User: How can a small helical binder cover a hydrophobic patch bordered by both acidic and basic side chains? The target is a C4-type zinc ribbon domain-containing protein from Verrucomicrobiota, and the minibinder has 72 residues.

Target: MKVIQRLYELQELELGGAKDSPEAKLRIESIRKETPEPIMGHYDRLLARGKRAVAMVRHGVCTGCRIKLPSGSYAALIRDDDISMCENCGRYLLLSPEEQPEPIQLPAQQVQPPPPPVEQKPKPTRRTAKRKKQVPKEPASVRSES

Starting binder: SYNKRRVLRMLRRILRAPRPSEREAFRLRPYVYGLLGDTEPVRKAFRDFRMGRISLRTMLRRIIRMFERALQ

In silico complex, binder last:
Amino acid sequence: MKVIQRLYELQELELGGAKDSPEAKLRIESIRKETPEPIMGHYDRLLARGKRAVAMVRHGVCTGCRIKLPSGSYAALIRDDDISMCENCGRYLLLSPEEQPEPIQLPAQQVQPPPPPVEQKPKPTRRTAKRKKQVPKEPASVRSES
Amino acid sequence: SYNKRRVLRMLRRILRAPRPSEREAFRLRPYVYGLLGDTEPVRKAFRDFRMGRISLRTMLRRIIRMFERALQ
Repeated sequence: MKVIQRLYELQELELGGAKDSPEAKLRIESIRKETPEPIMGHYDRLLARGKRAVAMVRHGVCTGCRIKLPSGSYAALIRDDDISMCENCGRYLLLSPEEQPEPIQLPAQQVQPPPPPVEQKPKPTRRTAKRKKQVPKEPASVRSES
Repeated sequence: SYNKRRVLRMLRRILRAPRPSEREAFRLRPYVYGLLGDTEPVRKAFRDFRMGRISLRTMLRRIIRMFERALQ
């Protein structure tokens, strides 16, 4: 399974309603352990800003920022099986399944309680900003000790 | 594992090739973001190349310079 598919699954698990289940926690940990640290660092930075880290591309448009990709970037997304990133917003890019040259199945596109039939709400993630003050991670001081 | 010195060495090797490989350079892009951060100069370097405003070599030189500053 490609790195981008694992990142998409990770995002859906961490933003979904079942993120606290034992199965979700194990899968989250597994994906994070398998993914190179610099890739996870950028992913986490996007989520910390209240943004989705993975955006689908439909009809040449990054659905995260709604900006059309340059044609060279879109061609690279189709041909290249390496991870792609939006040049405008920095999100990781997943070509939508309907536009894949080969059929794919997206992992864990579960029927999470969808954006409710009532419009979504409201706040664009101000709640996640409150959680940032409870970060138990130590800074990057590890390198400073010799 | 990847660190700034290793990625810098890889970027320099790509730049020195008779025909630098775009694919090899862009395989490193997530590591560039992770090691240097998601900043406007980093995004702009990749964007300017994709928009045809600069060459691949110019893009690589800009990113290499950013790593060199970070390692001073």

Expert: It has to bury nonpolar surface while giving nearby charges partners or access to water. The binder's second helix lies across target Pro38, Ile39 and Met85, while its arginines reach target Asp82 and Glu87. Every structure here, like every gain, loss or neutral effect, is computed rather than measured. Each mutant is compared with the template, meaning the best design so far.

User: What does p.Gly34His do in the binder's second helix?

Expert: Predicted affinity decreases sharply. Binder Gly34 only grazes target Pro38, and with histidine there the binder has no reliable placement. Glycine lacks a side chain, so a ring may simply need more room than this spot offers.

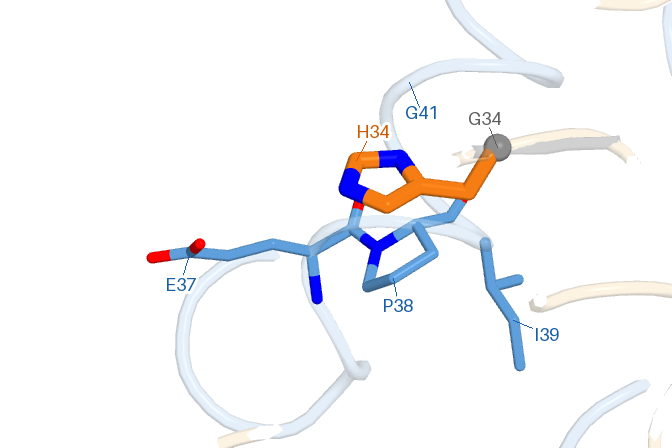
The p.Gly34His change beside target Glu37, Pro38, Ile39 and Gly41, with the old residue gray, the new one orange and the target blue. Only one of the repeated predictions is pictured each time, with dashes for its possible hydrogen bonds; a bond that most other predictions lack is treated as absent in the text.

User: And p.Leu35Asp + p.Arg47Leu, in the second and third helices?

Expert: This mutant scores far below the template. Binder Leu35 rests against target Pro38, while binder Arg47 lies along target Glu87 and hydrogen-bonds to its backbone. The mutant has no dependable pose. Putting a charge against proline and removing a hydrogen-bond donor could both hurt, but their effects cannot be separated.

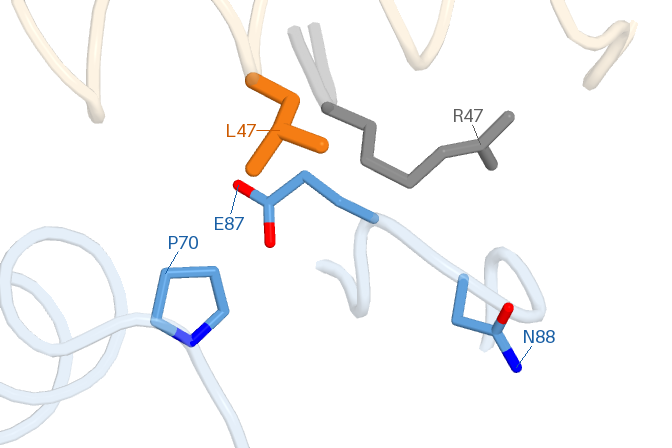
The p.Arg47Leu change near target Pro70, Glu87 and Asn88.

User: How does p.Tyr33His fare in the second helix?

Expert: It ranks lower. Binder Tyr33 nestles against target His42 and Met85, whereas histidine leaves the docking uncertain. The smaller, more polar ring probably covers that surface less well.

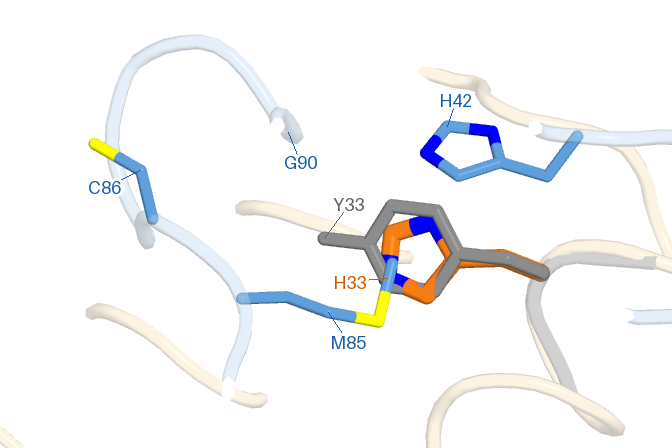
The p.Tyr33His change with target His42, Met85, Cys86 and Gly90.

User: What about p.Arg27Leu, earlier in that helix?

Expert: It is predicted to diminish binding greatly. Binder Arg27 sits against target Asp82 and forms a salt bridge with it. Leucine cannot pair with a carboxylate, which may be why no convincing complex emerges.

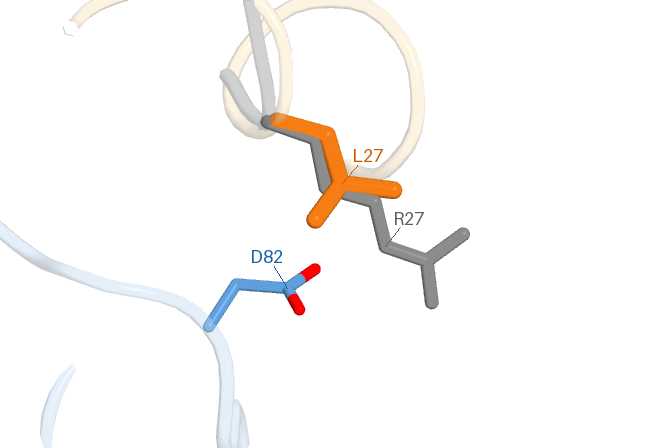
The p.Arg27Leu change beside target Asp82.

User: What happens with p.Arg23Ala + p.Leu35Phe, both in the second helix?

Expert: The modelled interaction gets weaker. Binder Arg23 skims target Arg79 and Asp82, while alanine makes no lasting contact. Phenylalanine still meets target Pro38, but the binder shifts, losing its Arg29 salt bridge to target Glu87 and its Arg50 hydrogen bond to target Ser73. The bulkier ring might cause the shift, though neither change is isolated.

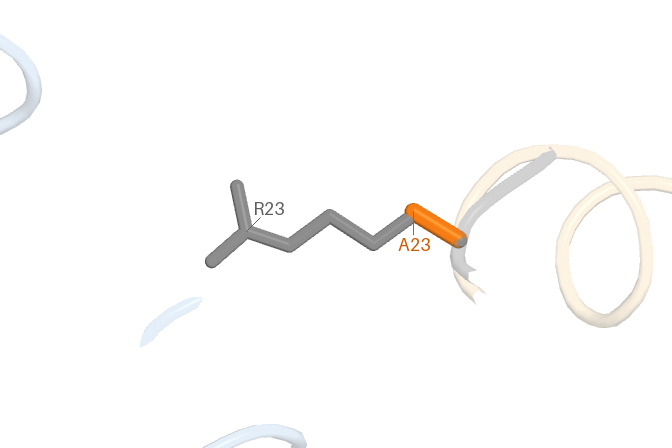
The p.Arg23Ala change, with no target residue near enough to draw.

User: And p.Arg29His + p.Tyr31Met, in the same helix?

Expert: The pair ranks far lower. Binder Arg29 touches target Met85, hydrogen-bonds to its backbone and pairs with target Glu87. Binder Tyr31 covers target Pro36, Pro38 and Ile39. The mutant cannot be placed with confidence, perhaps because histidine lacks arginine's reach, because methionine lacks a flat face for the prolines, or both.

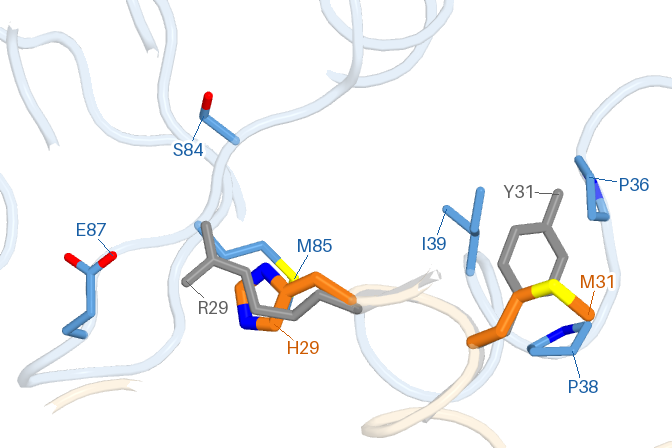
The p.Arg29His + p.Tyr31Met changes near target Pro36, Pro38, Ile39, Met85 and Glu87.

User: What about p.Arg29Gln + p.Val42Met, in the second and third helices?

Expert: Predicted affinity increases, and this mutant becomes the template. Binder Gln29 stays against target Met85 and replaces the salt bridge to target Glu87 with a hydrogen bond. Binder position 42 has no persistent target contact before or after.

Elsewhere, binder Tyr2 meets target Pro38, and binder Arg43 and Phe46 settle against target Glu87 as binder Arg50 stops packing there. Arg43 also leaves the vicinity of target Arg49, plausibly easing repulsion. Neither change can take the credit alone.

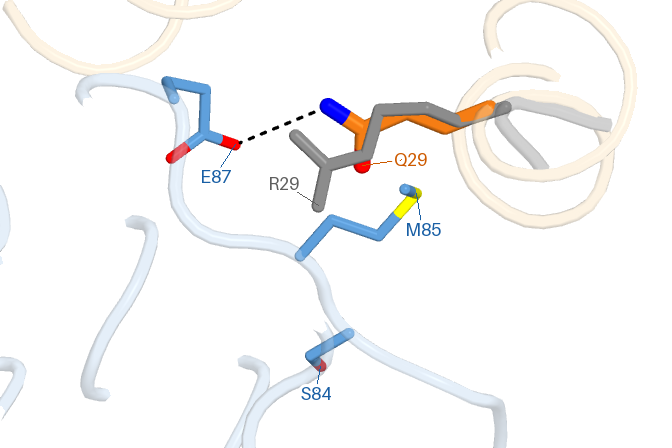
The p.Arg29Gln change with target Ser84, Met85 and Glu87.

User: How does p.Phe46His do in the third helix?

Expert: The modelled interaction gets much weaker. Binder Phe46 leans on target Glu87, and the histidine mutant finds no well-defined pose. A hydrophobic ring here may support both that contact and the packing of the binder's own helices.

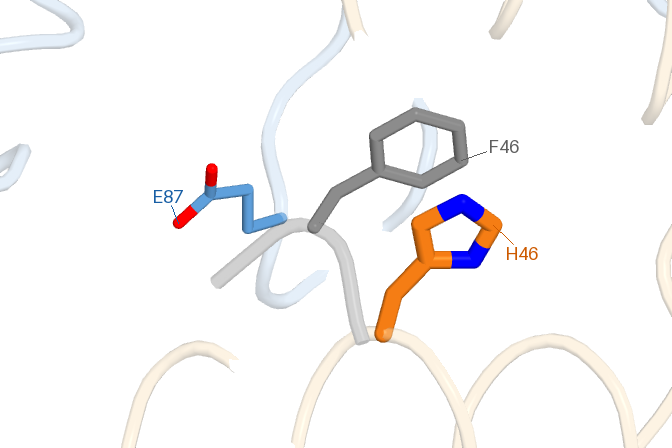
The p.Phe46His change beside target Glu87.

User: What does p.Arg13Glu do in the first helix?

Expert: It is predicted to boost binding greatly and is carried forward. Neither residue holds a contact with the target, and binder Tyr2 loses its contact with target Pro38, so the contacts do not explain the gain. Reversing a charge might relieve repulsion within this arginine-rich binder.

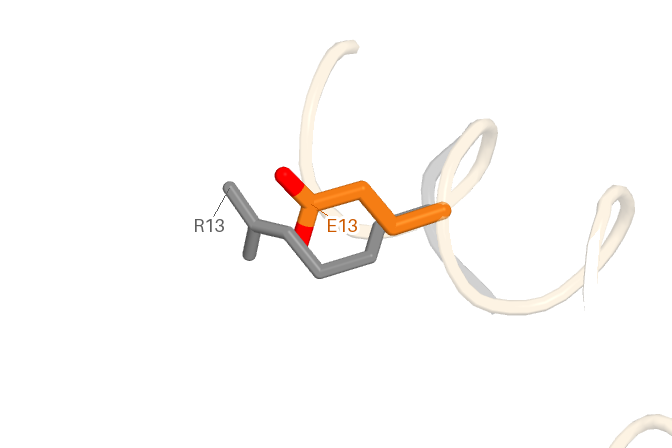
The p.Arg13Glu change, with no target residue within drawing range.

User: And p.Gly34Tyr, in the second helix?

Expert: It scores far below the template. The backbone of binder Gly34 now hydrogen-bonds to target Arg45, but with tyrosine no trustworthy pose appears. As with histidine, added bulk probably obstructs a close approach.

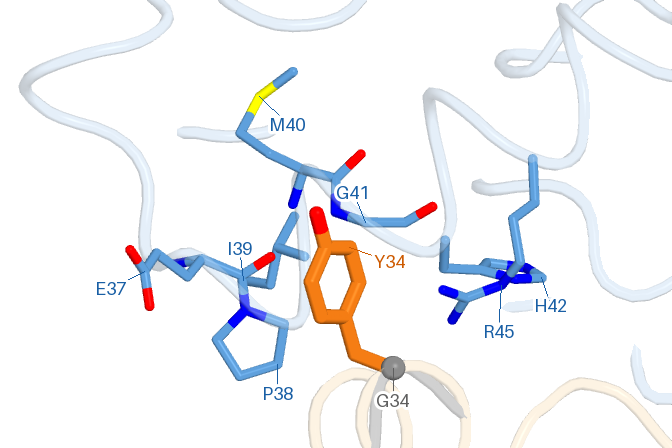
The p.Gly34Tyr change near target Pro38, Ile39, Gly41, His42 and Arg45.

User: What comes of p.Arg23Lys, in that same helix?

Expert: Predicted affinity is essentially unchanged, so the template stays. In it, binder Arg23 forms a salt bridge with target Asp81 while lying near the positive target Arg79. Lysine keeps the bridge and rests against Asp81, suggesting that either cation serves.

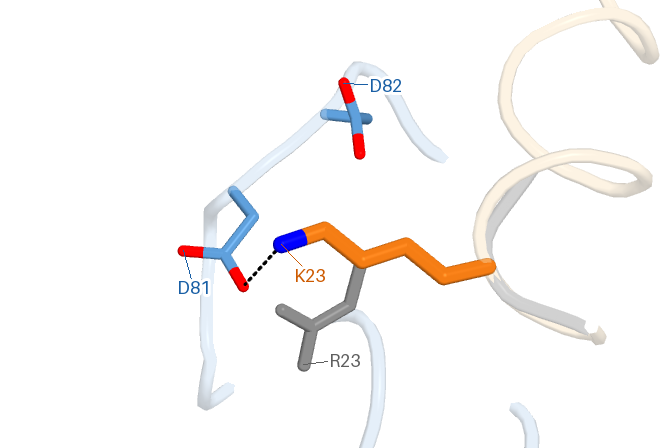
The p.Arg23Lys change with target Asp81 and Asp82.

User: How about p.Gln29Tyr?

Expert: Predicted affinity decreases steeply. Binder Gln29 fits against target Met85 and hydrogen-bonds to target Glu87, whereas tyrosine leaves the binder's position unresolved. A rigid ring may be unable to place its polar group as the flexible glutamine does.

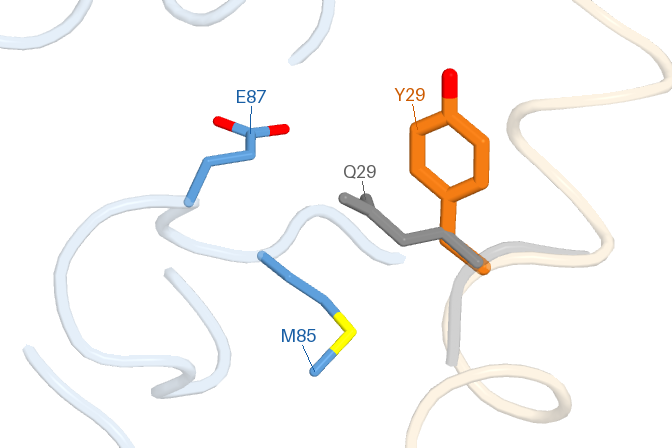
The p.Gln29Tyr change beside target Met85 and Glu87.

User: And p.Met10Lys, in the first helix?

Expert: This mutant scores above the template and replaces it. Neither methionine nor lysine steadily touches the target, leaving no explanation in the contacts. Lysine may suit a solvent-facing position. Since it adds positive charge, lowering net charge cannot be a general rule here.

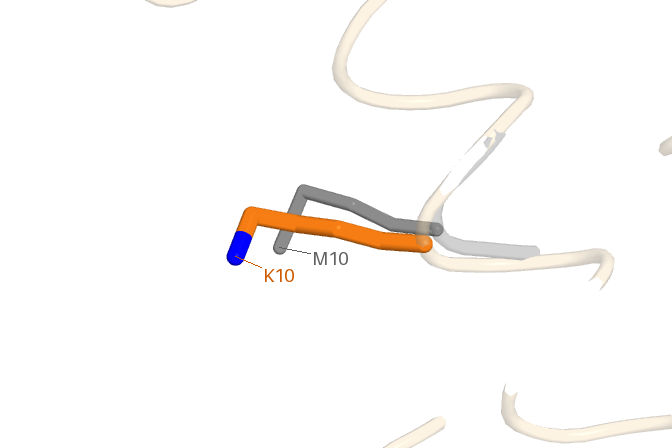
The p.Met10Lys change, with no target residue close enough to show.

User: What happens with p.Tyr33Asn + p.Gly34Glu?

Expert: Together they are predicted to diminish binding severely. In the template, binder Tyr33 contacts target His42, Met85 and Gly90, and both binder positions make backbone hydrogen bonds to target Arg45. The mutant docks differently: its Asn33 hydrogen-bonds to target Tyr8, and its Glu34 meets target Met56, Arg58, Ser96 and Pro97. These contacts, including a salt bridge, apparently fail to make up for the original fit.

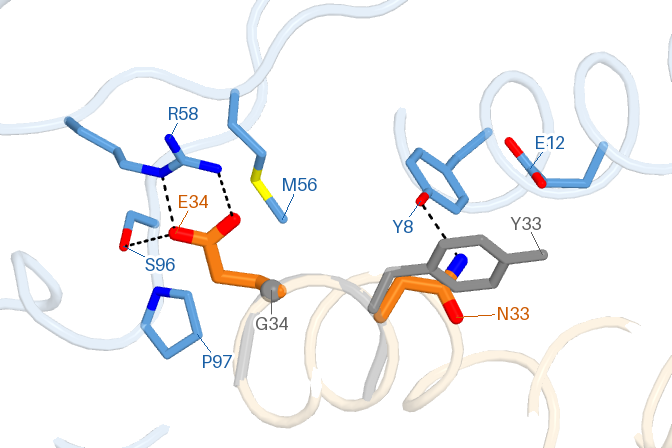
The p.Tyr33Asn + p.Gly34Glu changes with target Tyr8, Met56, Arg58, Ser96 and Pro97.

User: What about p.Tyr33Leu?

Expert: It ranks far lower. Binder Leu33 keeps the backbone hydrogen bond to target Arg45 and the contact with target Met85, but no longer reaches target His42 or Gly90. Hydrophobicity alone seems insufficient; alongside the histidine result, this points to a need for a large aromatic side chain.

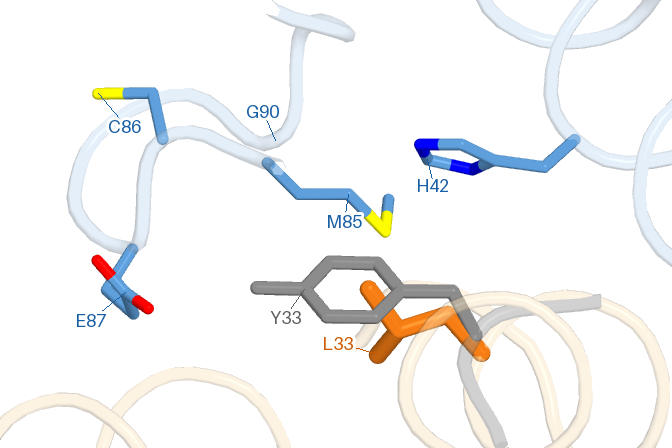
The p.Tyr33Leu change near target His42, Met85, Cys86, Glu87 and Gly90.

User: And p.Tyr31Met on its own?

Expert: The modelled interaction gets weaker. Binder Tyr31 covers target Pro36, Pro38 and Ile39, but Met31 lies against target Ile83, Ser84 and Met85 in a different pose. Aromatic rings stack well on prolines, so tyrosine may help set the binder's orientation.

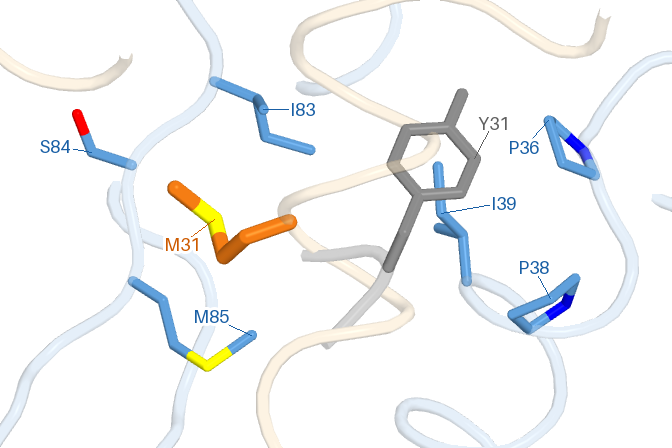
The p.Tyr31Met change with target Pro36, Pro38, Ile39, Ile83, Ser84 and Met85.

User: Which design comes out best overall?

Expert: The one carrying p.Met10Lys + p.Arg13Glu + p.Arg29Gln + p.Val42Met. It ranks far higher than the start, and its interface is predicted with confidence.

Final binder: SYNKRRVLRKLREILRAPRPSEREAFRLQPYVYGLLGDTEPMRKAFRDFRMGRISLRTMLRRIIRMFERALQ

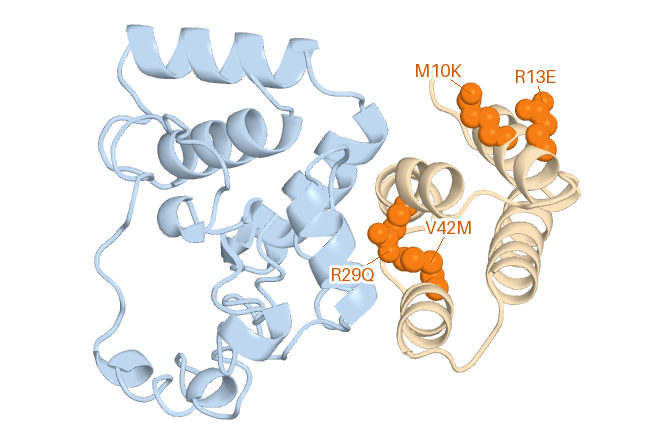
The whole final complex, with the target pale blue, the binder pale orange and the side chains that differ from the start as orange spheres.

User: So what does this target want from a binder?

Expert: The predictions favor a close-fitting second helix. Binder Pro30 covers target Ile39, Ile83 and Met85, binder Tyr31 lies on target Pro36 and Pro38, and binder Tyr33 spans target His42 and Met85. Glycine at binder position 34 appears to allow the close approach. Nonpolar binder Leu35 adjoins target Pro38, though it is never changed alone, and Pro30 is never changed at all.

Around that core, they favor partners for the target's acids: binder Arg27 for target Asp82, and a flexible hydrogen-bond donor such as binder Gln29 for target Glu87. The third helix surrounds that same glutamate with hydrophobic Phe46 and with Arg43, Arg47 and Arg50. Binder position 23 accepts arginine or lysine, while Lys10 and Glu13 improve predicted affinity from outside the interface.

The predictions argue against bulk at binder position 34, rings at 29, smaller or nonaromatic replacements for the tyrosines at 31 and 33, a polar ring at 46, and loss of the positive charge at 27.